The target is a DUF3828 domain-containing protein from Pseudomonas.

Target sequence: MADASASAQQTTQSFYSWYLKRLSDDKVPLNDNPQQMQQYVTQSLIKSIDKQAKSEDGLDEDYFIKSQDYDDSWLTHIQVTETATKGASAQENVVLGTTQDNSQVLNVTLSKDKDGWKITGVEIVPTEQ

Starting minibinder sequence: MSVEELLERFKREMKGVKRRERFPFYQYVRIQARRYFRAQGEMGKFQEFRRLKLEAYQEYLAQ

Backbone model:
């Protein structure tokens, strides 16, 4: 449930919990649940993803989890940590899963508008840098 | 149909899929396989197929 009073962390937690549940039900939320996606994610990001998906190269993986498939453990193990907050912008570390072999680590950026915090971008956190 | 037969079918059909449609096709095959194995009461085979399909897809993308 998107809530205008929710923190950036709560927004991201709710999004990944909902998103992964939809994936486990064999749904593609950008296509199957566009109004709910808009409650969590900026329109500009949705449009950017759609443009990439429709390009000649397309997308080879899910944008929000940065992989071709999810691990079942991610459905119940979502850890969000704020790494920076300045005004209406936030950056977060998101860990999906519990084991180093099956976990996914993401950098999630958000911005706040009149309707609350919304995700503006997702990047994988590389293990080497 | 066995996990191996479904996997070989997936590999064969993926070769004919346009670049931008590869991931949607990958997702579609998972959805159909889940329905198939659920109807057979063989969800362990679905999980095996899902794992092998991921490996095959990643190998295909790397060529």
């Amino acid at each position: 449930m998107a809530d205008a009073s929710a923190s950036a962390q709560q927004t991201t937690q709710s999004f990944y919990s909902w998103y992964l549940k939809r994936l486990s039900d064999d749904k593609v939320p950008l296509n199957d649940n566009p109004q709910q996606m808009q409650q969590y994610v900026t329109q500009s990001l949705i449009k950017s993803i759609d443009k990439q998906a429709k390009s000649e190269d397309g997308l080879d993986e899910d944008y929000f989890i940065k992989s071709q498939d999810y691990d079942d453990s991610w459905l119940t193990h979502i850890q969000v940590t704020e790494t920076a907050t300045k005004g209406a912008s936030a950056q977060e570390n998101v860990v999906l899963g519990t084991t180093q072999d099956n976990s996914q680590v993401l950098n999630v950026t958000l911005s706040k508008d009149k309707d609350g915090w919304k995700i503006t971008g997702v990047e994988i956190v590389p293990t080497e840098q | 149909m066995s996990v191996e037969e479904l996997l070989e079918r997936f590999k064969r059909e993926m070769k004919g899929v346009k670049r931008r449609e590869r991931f949607p096709f990958y997702q579609y095959v998972r959805i159909q396989a889940r329905r198939y194995f659920r109807a057979q009461g063989e969800m362990g085979k679905f999980q095996e197929f899902r794992r092998l399909k991921l490996e095959a897809y990643q190998e295909y993308l790397a060529q």

Every structure and outcome here comes from computational prediction rather than measurement.

## Design 1

Problem: In the model, does Arg20→Glu + Phe23→Lys, in binder helix 2, tighten or loosen the complex?

Solution: It loosens the modelled complex greatly, so the starting design remains the parent sequence. Arg20 originally hydrogen-bonds to the target's Lys54 backbone, while Phe23 rests against target Asp60, Glu61, Asp62 and Gln68. The variant has no reliable placement, so its contacts are unknown.

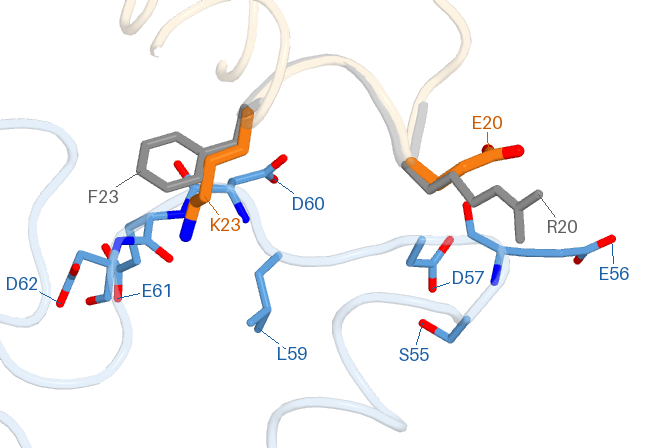
Phe23→Lys + Arg20→Glu overlaid on the parent pose near target Ser55–Asp57 and Leu59–Asp62, with old side chains gray, new ones orange and target residues blue. Each close-up shows one of several predicted models, with close polar atoms joined by dashes; a bond that most other predictions lack is treated as absent in the text.

## Design 2

Problem: Is predicted binding increased, decreased or unchanged by Arg20→Gln + Phe23→Leu + Arg50→Asp?

Solution: Greatly decreased. In helix 3, Arg50 forms salt bridges with target Asp69 and Asp72 and hydrogen-bonds to the Tyr70 backbone. Aspartate instead puts negative charge beside Asp69, probably repelling it. Leu23 also lacks phenylalanine's contacts with target Asp62 and Gln68.

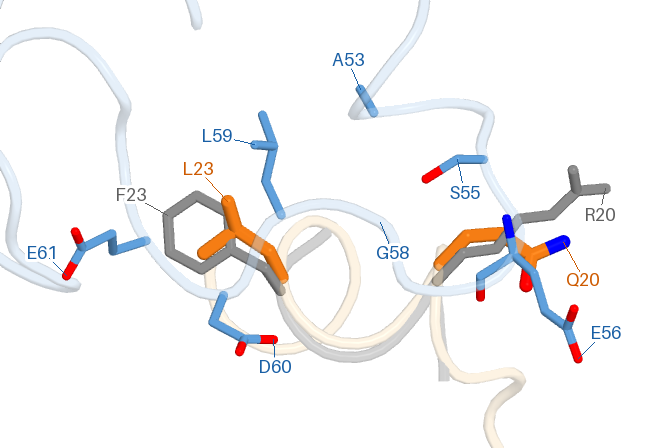
Phe23→Leu + Arg20→Gln near target Ala53, Ser55 and Gly58–Glu61.

## Design 3

Problem: Could you tell me whether Arg19→Trp + Phe23→Ile gains or loses predicted affinity?

Solution: It loses predicted affinity. Trp19, in helix 2, gives up arginine's salt bridge to target Asp60, and Ile23 meets target Val28 as the binder shifts. Hydrophobicity alone seems insufficient to hold the original placement.

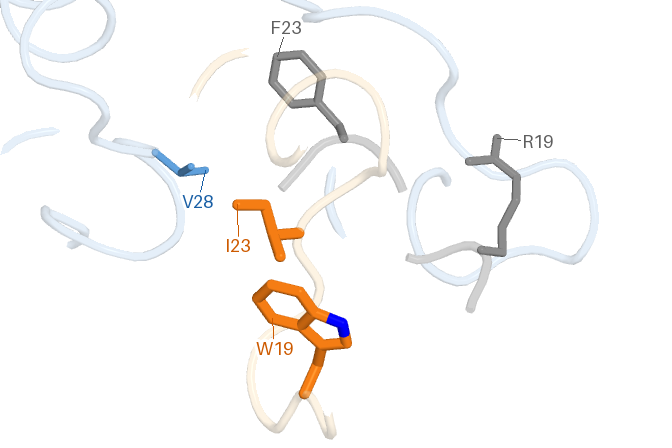
Phe23→Ile + Arg19→Trp with target Val28, the old binder overlaid on the new pose.

## Design 4

Problem: Does Arg34→His + Arg35→Gln, in helix 2, tighten or loosen the modelled complex?

Solution: It tightens the modelled complex and becomes the parent sequence. His34 replaces a salt bridge to target Asp26 with a hydrogen bond, Gln35 grazes that aspartate, and binder Gln47 gains a hydrogen bond to target Asp72. Less crowding of positive charges may help.

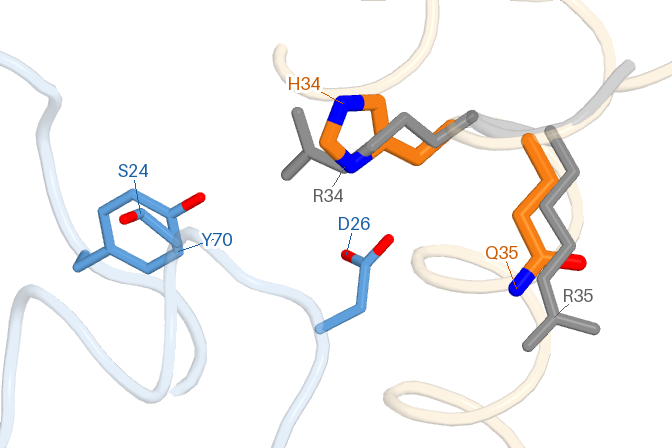
Arg34→His + Arg35→Gln near target Ser24, Asp26 and Tyr70.

## Design 5

Problem: How would you classify predicted binding after Phe23→Met + Tyr26→Phe + Arg50→Thr: increased, decreased or unchanged?

Solution: Sharply decreased, and no trustworthy pose emerges. Methionine lacks a flat ring, threonine lacks arginine's reach and charge, and position 26, previously against target Gln68, loses its hydroxyl. Any of these could contribute.

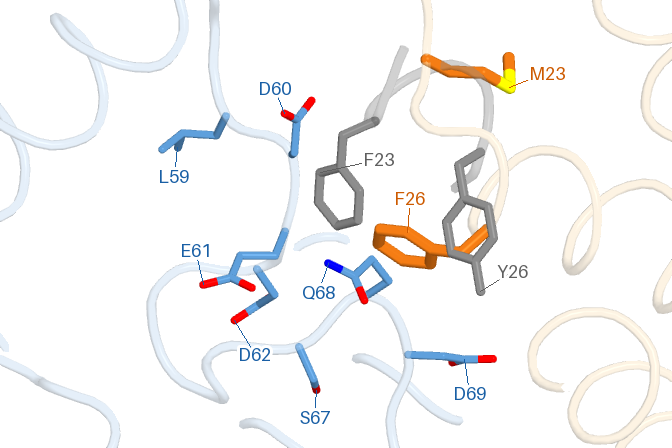
Phe23→Met + Tyr26→Phe overlaid on the parent pose near target Leu59–Asp62 and Ser67–Asp69.

## Design 6

Problem: Relative to the parent sequence, does Arg22→Gly + Arg50→Ile + Tyr57→Gln gain or lose predicted affinity?

Solution: Predicted affinity falls steeply, and the model cannot place the binder reliably. The mutations remove Arg22's salt bridge to target Asp60, Arg50's salt bridges, and the Tyr57 ring against target Gln68. Glycine may also destabilize helix 2.

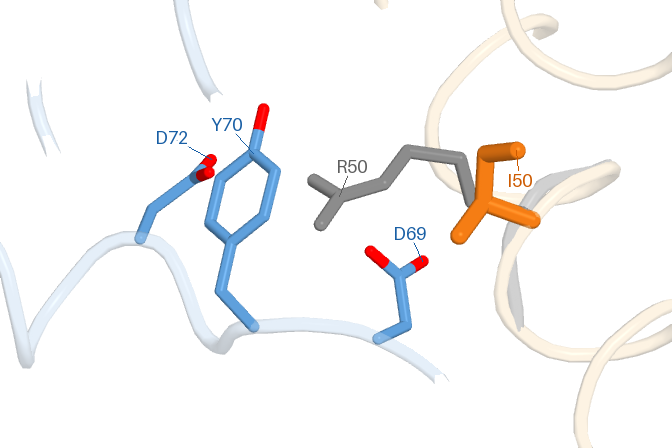
Arg50→Ile overlaid on the parent pose near target Asp69, Tyr70 and Asp72.

## Design 7

Problem: Is the modelled complex tighter or looser with Arg20→Glu + Arg22→His + Phe23→His?

Solution: Much looser. His23 keeps most of phenylalanine's neighbours, but His22 loses the salt bridge to target Asp60, and binder Arg19 loses one to target Asp57. Glu20 lies near target Glu56 and Asp57, suggesting a poor charge match with this acidic loop.

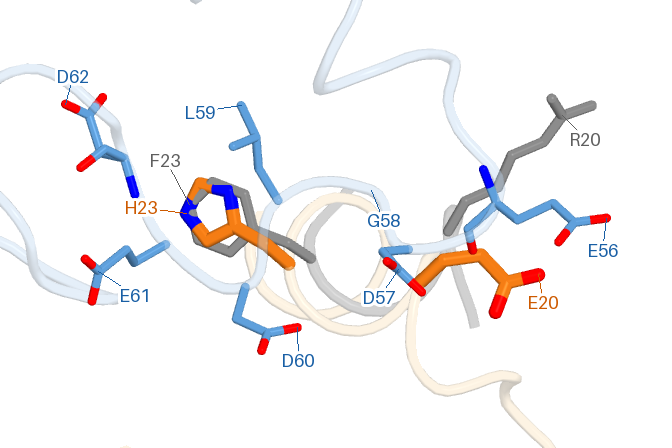
Phe23→His + Arg20→Glu along target Glu56–Asp62.

## Design 8

Problem: Does Arg20→Lys + Gln27→Arg + His34→Lys leave predicted binding increased, decreased or unchanged?

Solution: Essentially unchanged, so the parent sequence stays. Along helix 2, Lys20 remains peripheral, Arg27 leans on target Val28, and Lys34 pairs with target Asp26. Binder Arg30 loses its own bridge to Asp26, so gains and losses may cancel.

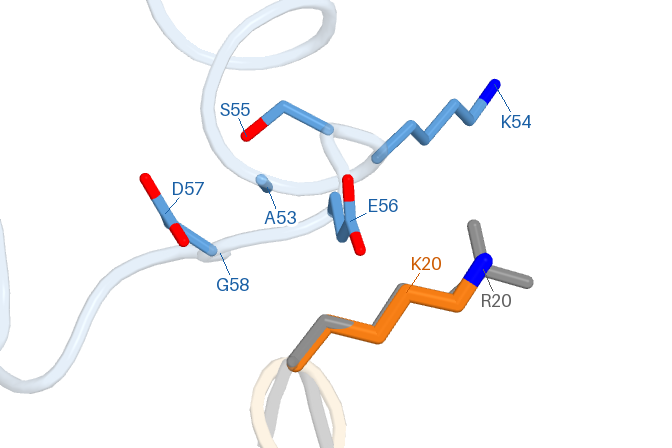
Arg20→Lys beside target Ala53–Gly58.

## Design 9

Problem: Can you say whether Arg19→Asp + Gln58→Ala gains or loses predicted affinity?

Solution: It loses predicted affinity. Asp19 turns a salt bridge with target Asp57 into a meeting of like charges, and Ala58, in helix 3, cannot keep glutamine's hydrogen bond to target Gln68. Either could be responsible.

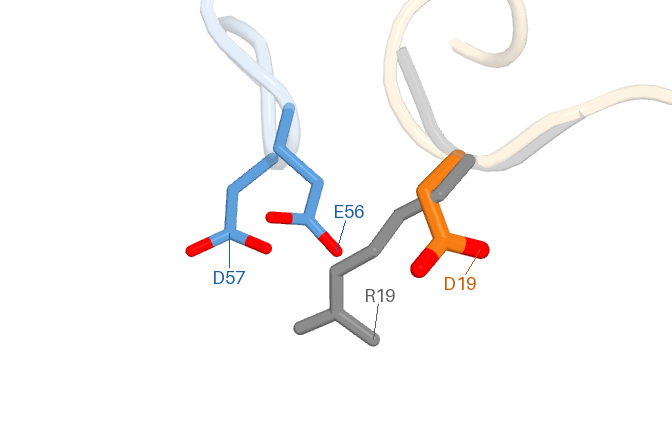
Arg19→Asp beside target Glu56 and Asp57.

## Design 10

Problem: In the model, does Met14→Ile + Arg22→Lys tighten or loosen the complex?

Solution: It tightens the modelled complex, and both mutations carry forward. Position 14, in helix 1, has no lasting target contact before or after, and Lys22 drops the salt bridge to target Asp60. Binder Arg30 now touches target Tyr70, but the contacts do not clearly explain the gain.

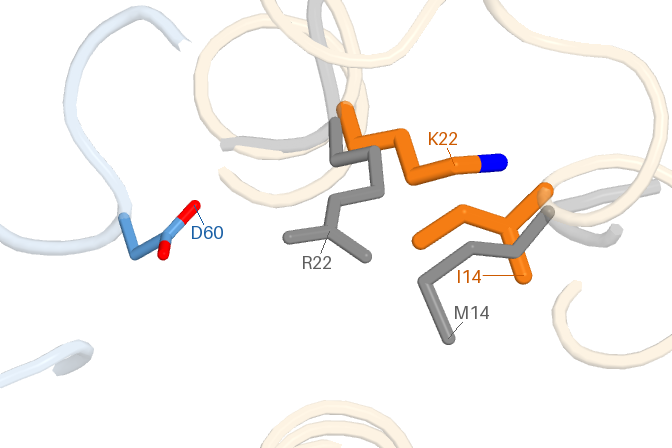
Arg22→Lys + Met14→Ile with target Asp60.

## Design 11

Problem: Is predicted binding increased, decreased or unchanged by Glu21→Asp + Tyr28→Ala + Lys53→Leu?

Solution: Increased, making this the parent sequence. None of these positions in helices 2 and 3 steadily touches the target, so the effect is probably indirect. Binder Gln27 settles against target Val28, while binder Arg30 trades contacts with target Leu23, Asp26 and Tyr70 for packing against Asp69 and a hydrogen bond to the Gln68 backbone.

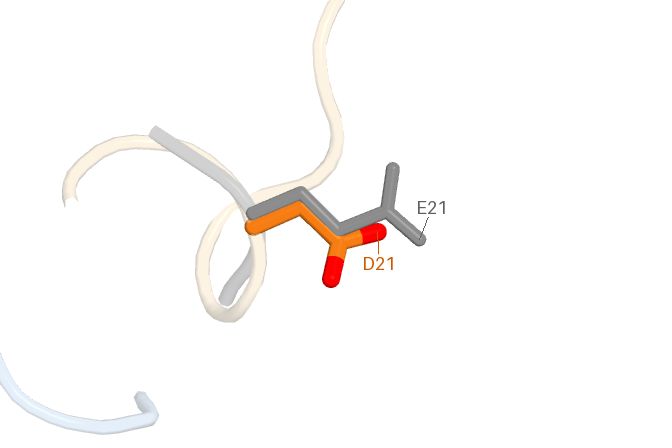
Glu21→Asp, with no target residue near enough to draw.

## Design 12

Problem: Would you expect Gln27→Tyr + Ile31→Leu, in helix 2, to gain or lose affinity?

Solution: It loses predicted affinity. The positions still touch target Val28 and Asp26, respectively, while a hydrogen bond to the target's Gln68 backbone passes from binder Arg30 to Tyr26. These similar contacts leave the loss largely unexplained.

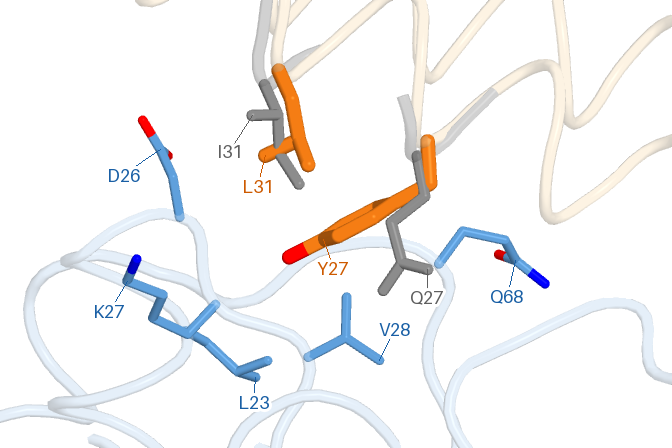
Gln27→Tyr + Ile31→Leu near target Asp26, Val28 and Gln68.

## Design 13

Problem: Does His34→Lys + Gln47→Glu tighten or loosen the modelled complex?

Solution: Neither appreciably, and the parent sequence stays. Lys34 forms a salt bridge with target Asp26 and hydrogen-bonds to the Ser24 backbone. In helix 3, Glu47 brings negative charge near target Asp72, possibly offsetting those contacts.

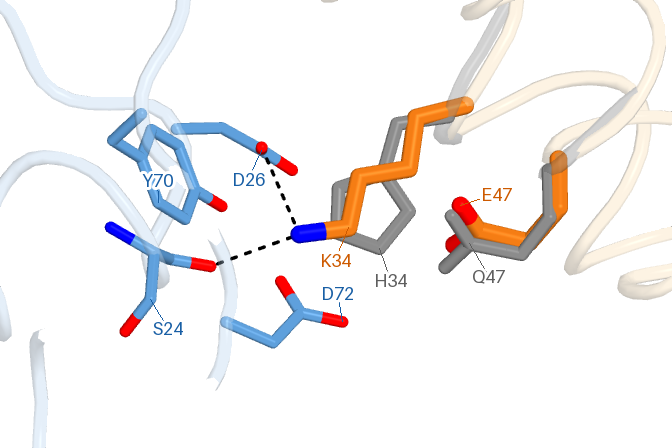
His34→Lys + Gln47→Glu near target Ser24, Asp26 and Asp72.

## Design 14

Problem: How would you classify predicted binding after Arg19→Val + Ile31→Gln + Leu54→Ile: increased, decreased or unchanged?

Solution: Decreased. Val19 still touches target Asp57 but offers no complementary charge, and Gln31 stays against target Asp26. In helix 3, Ile54 keeps target Gln68 but loses Asp69, perhaps because it branches closer to the backbone.

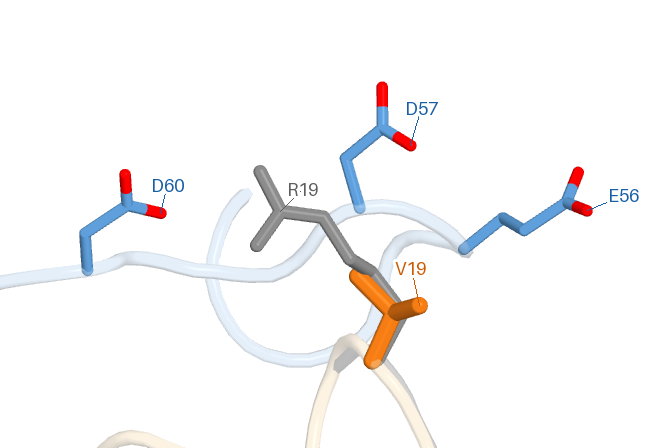
Arg19→Val near target Glu56, Asp57 and Asp60.

## Design 15

Problem: Could you tell me whether Gln35→Arg + Arg50→Pro gains or loses predicted affinity?

Solution: It loses predicted affinity. Arg35 adds a salt bridge to target Asp26, though it also approaches the target's positive Lys27. Pro50 only grazes target Asp69, abandoning arginine's network, and may distort helix 3.

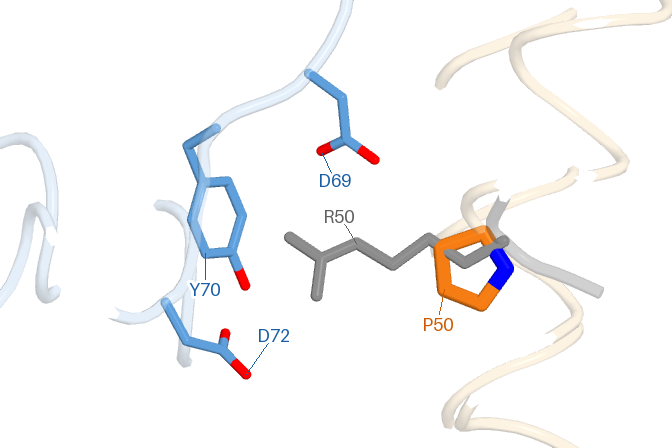
Arg50→Pro near target Asp69, Tyr70 and Asp72.

## Design 16

Problem: Is the modelled complex tighter or looser with His34→Tyr + Leu54→Arg?

Solution: Far looser. Tyr34 touches target Asp26 without histidine's hydrogen bond. Arg54 exchanges packing against target Gln68 and Asp69 for a hydrogen bond to Ser67. Even on this acidic surface, fit may matter more than extra positive charge.

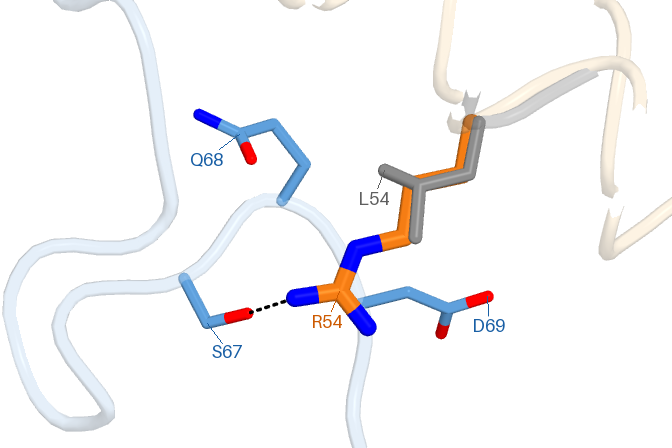
Leu54→Arg beside target Ser67–Asp69.

## Design 17

Problem: Does Arg38→Glu + Arg50→Val leave predicted binding increased, decreased or unchanged?

Solution: Decreased. Glu38, in helix 2, loses the salt bridge to target Asp26, and the short, neutral Val50 cannot bridge target Asp69 and Asp72. Weaker attraction at both sites is the likely cause.

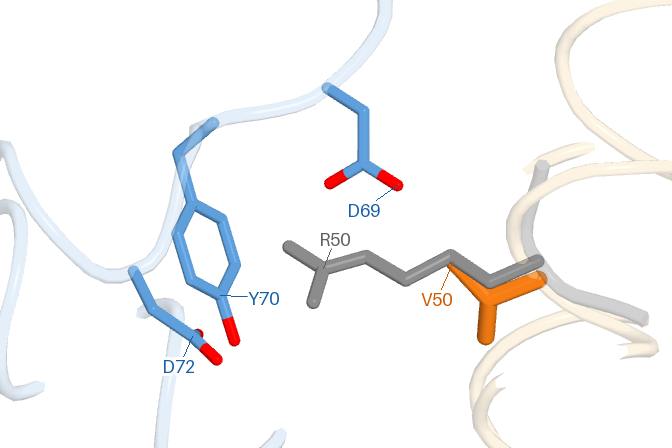
Arg50→Val near target Asp69, Tyr70 and Asp72.

## Design 18

Problem: Relative to the parent sequence, does Lys18→Pro + Gln47→Glu gain or lose predicted affinity?

Solution: Neither noticeably, so the mutations are not kept. Position 18 sits in a loop without lasting target contact. Glu47 again approaches target Asp72, suggesting that like charge is tolerable at this edge.

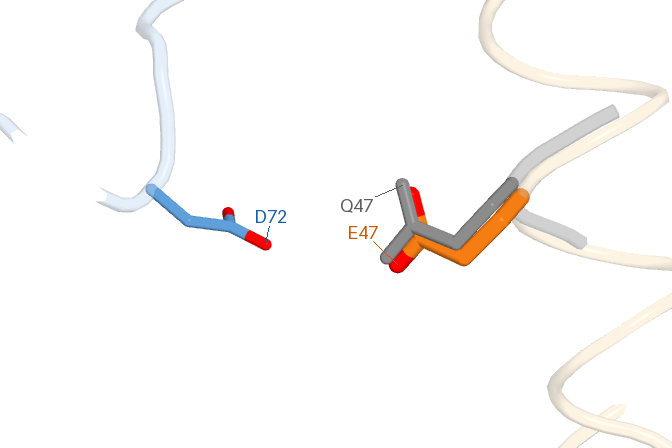
Gln47→Glu beside target Asp72.

## Design 19

Problem: In the model, does Gln27→Met + Arg30→Lys tighten or loosen the complex?

Solution: Neither; the modelled complex scores about the same, and the parent sequence stays. Met27 only brushes target Val28. Lys30 loses the hydrogen bond to the target's Gln68 backbone but retains the Asp69 salt bridge, so positive charge may suffice here.

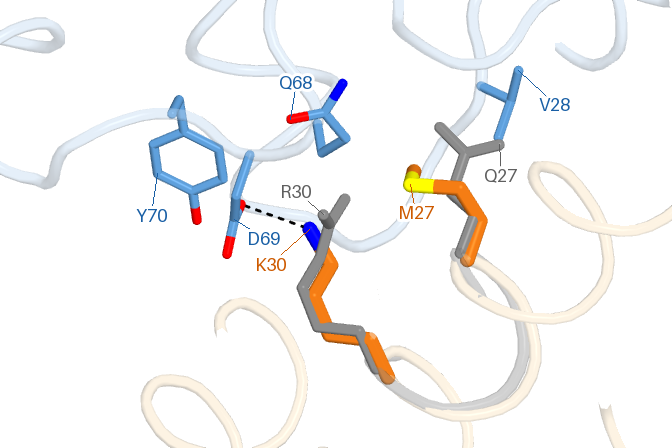
Arg30→Lys + Gln27→Met near target Val28 and Gln68–Tyr70.

## What the predictions favor

Design 11 is the best overall, with far better predicted binding than the start. It carries Met14→Ile + Glu21→Asp + Arg22→Lys + Tyr28→Ala + Arg34→His + Arg35→Gln + Lys53→Leu.

Final sequence: MSVEELLERFKREIKGVKRRDKFPFYQAVRIQAHQYFRAQGEMGKFQEFRRLLLEAYQEYLAQ

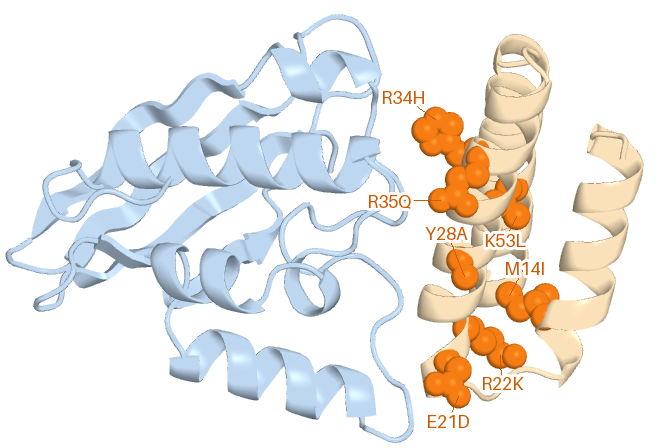
The final complex, with the target pale blue, the binder pale orange and mutated side chains as orange spheres.

Because mutations always come in groups, individual preferences are inferences. Against this target's acidic loops, the predictions favor well-placed positive charge on the binder: Arg50 between target Asp69 and Asp72, arginine or lysine at position 30 for target Asp69, Arg38 for target Asp26, and Arg19 near target Asp57. At binder position 34, histidine or lysine can bond with Asp26.

They also favor close packing: aromatic Phe23 against target Asp60–Asp62, Ile31 against target Asp26, Leu61 against target Asp60, and Tyr26, Leu54 and Tyr57 around target Gln68, to which binder Gln58 hydrogen-bonds.

Designs fare worse in the model when they replace Phe23, Arg50 or Leu54, or put acidic residues at binder positions 19, 20 or 38. The predictions favor preserving those central contacts while varying positions at or beyond the edge of the interface, where most of the retained mutations lie.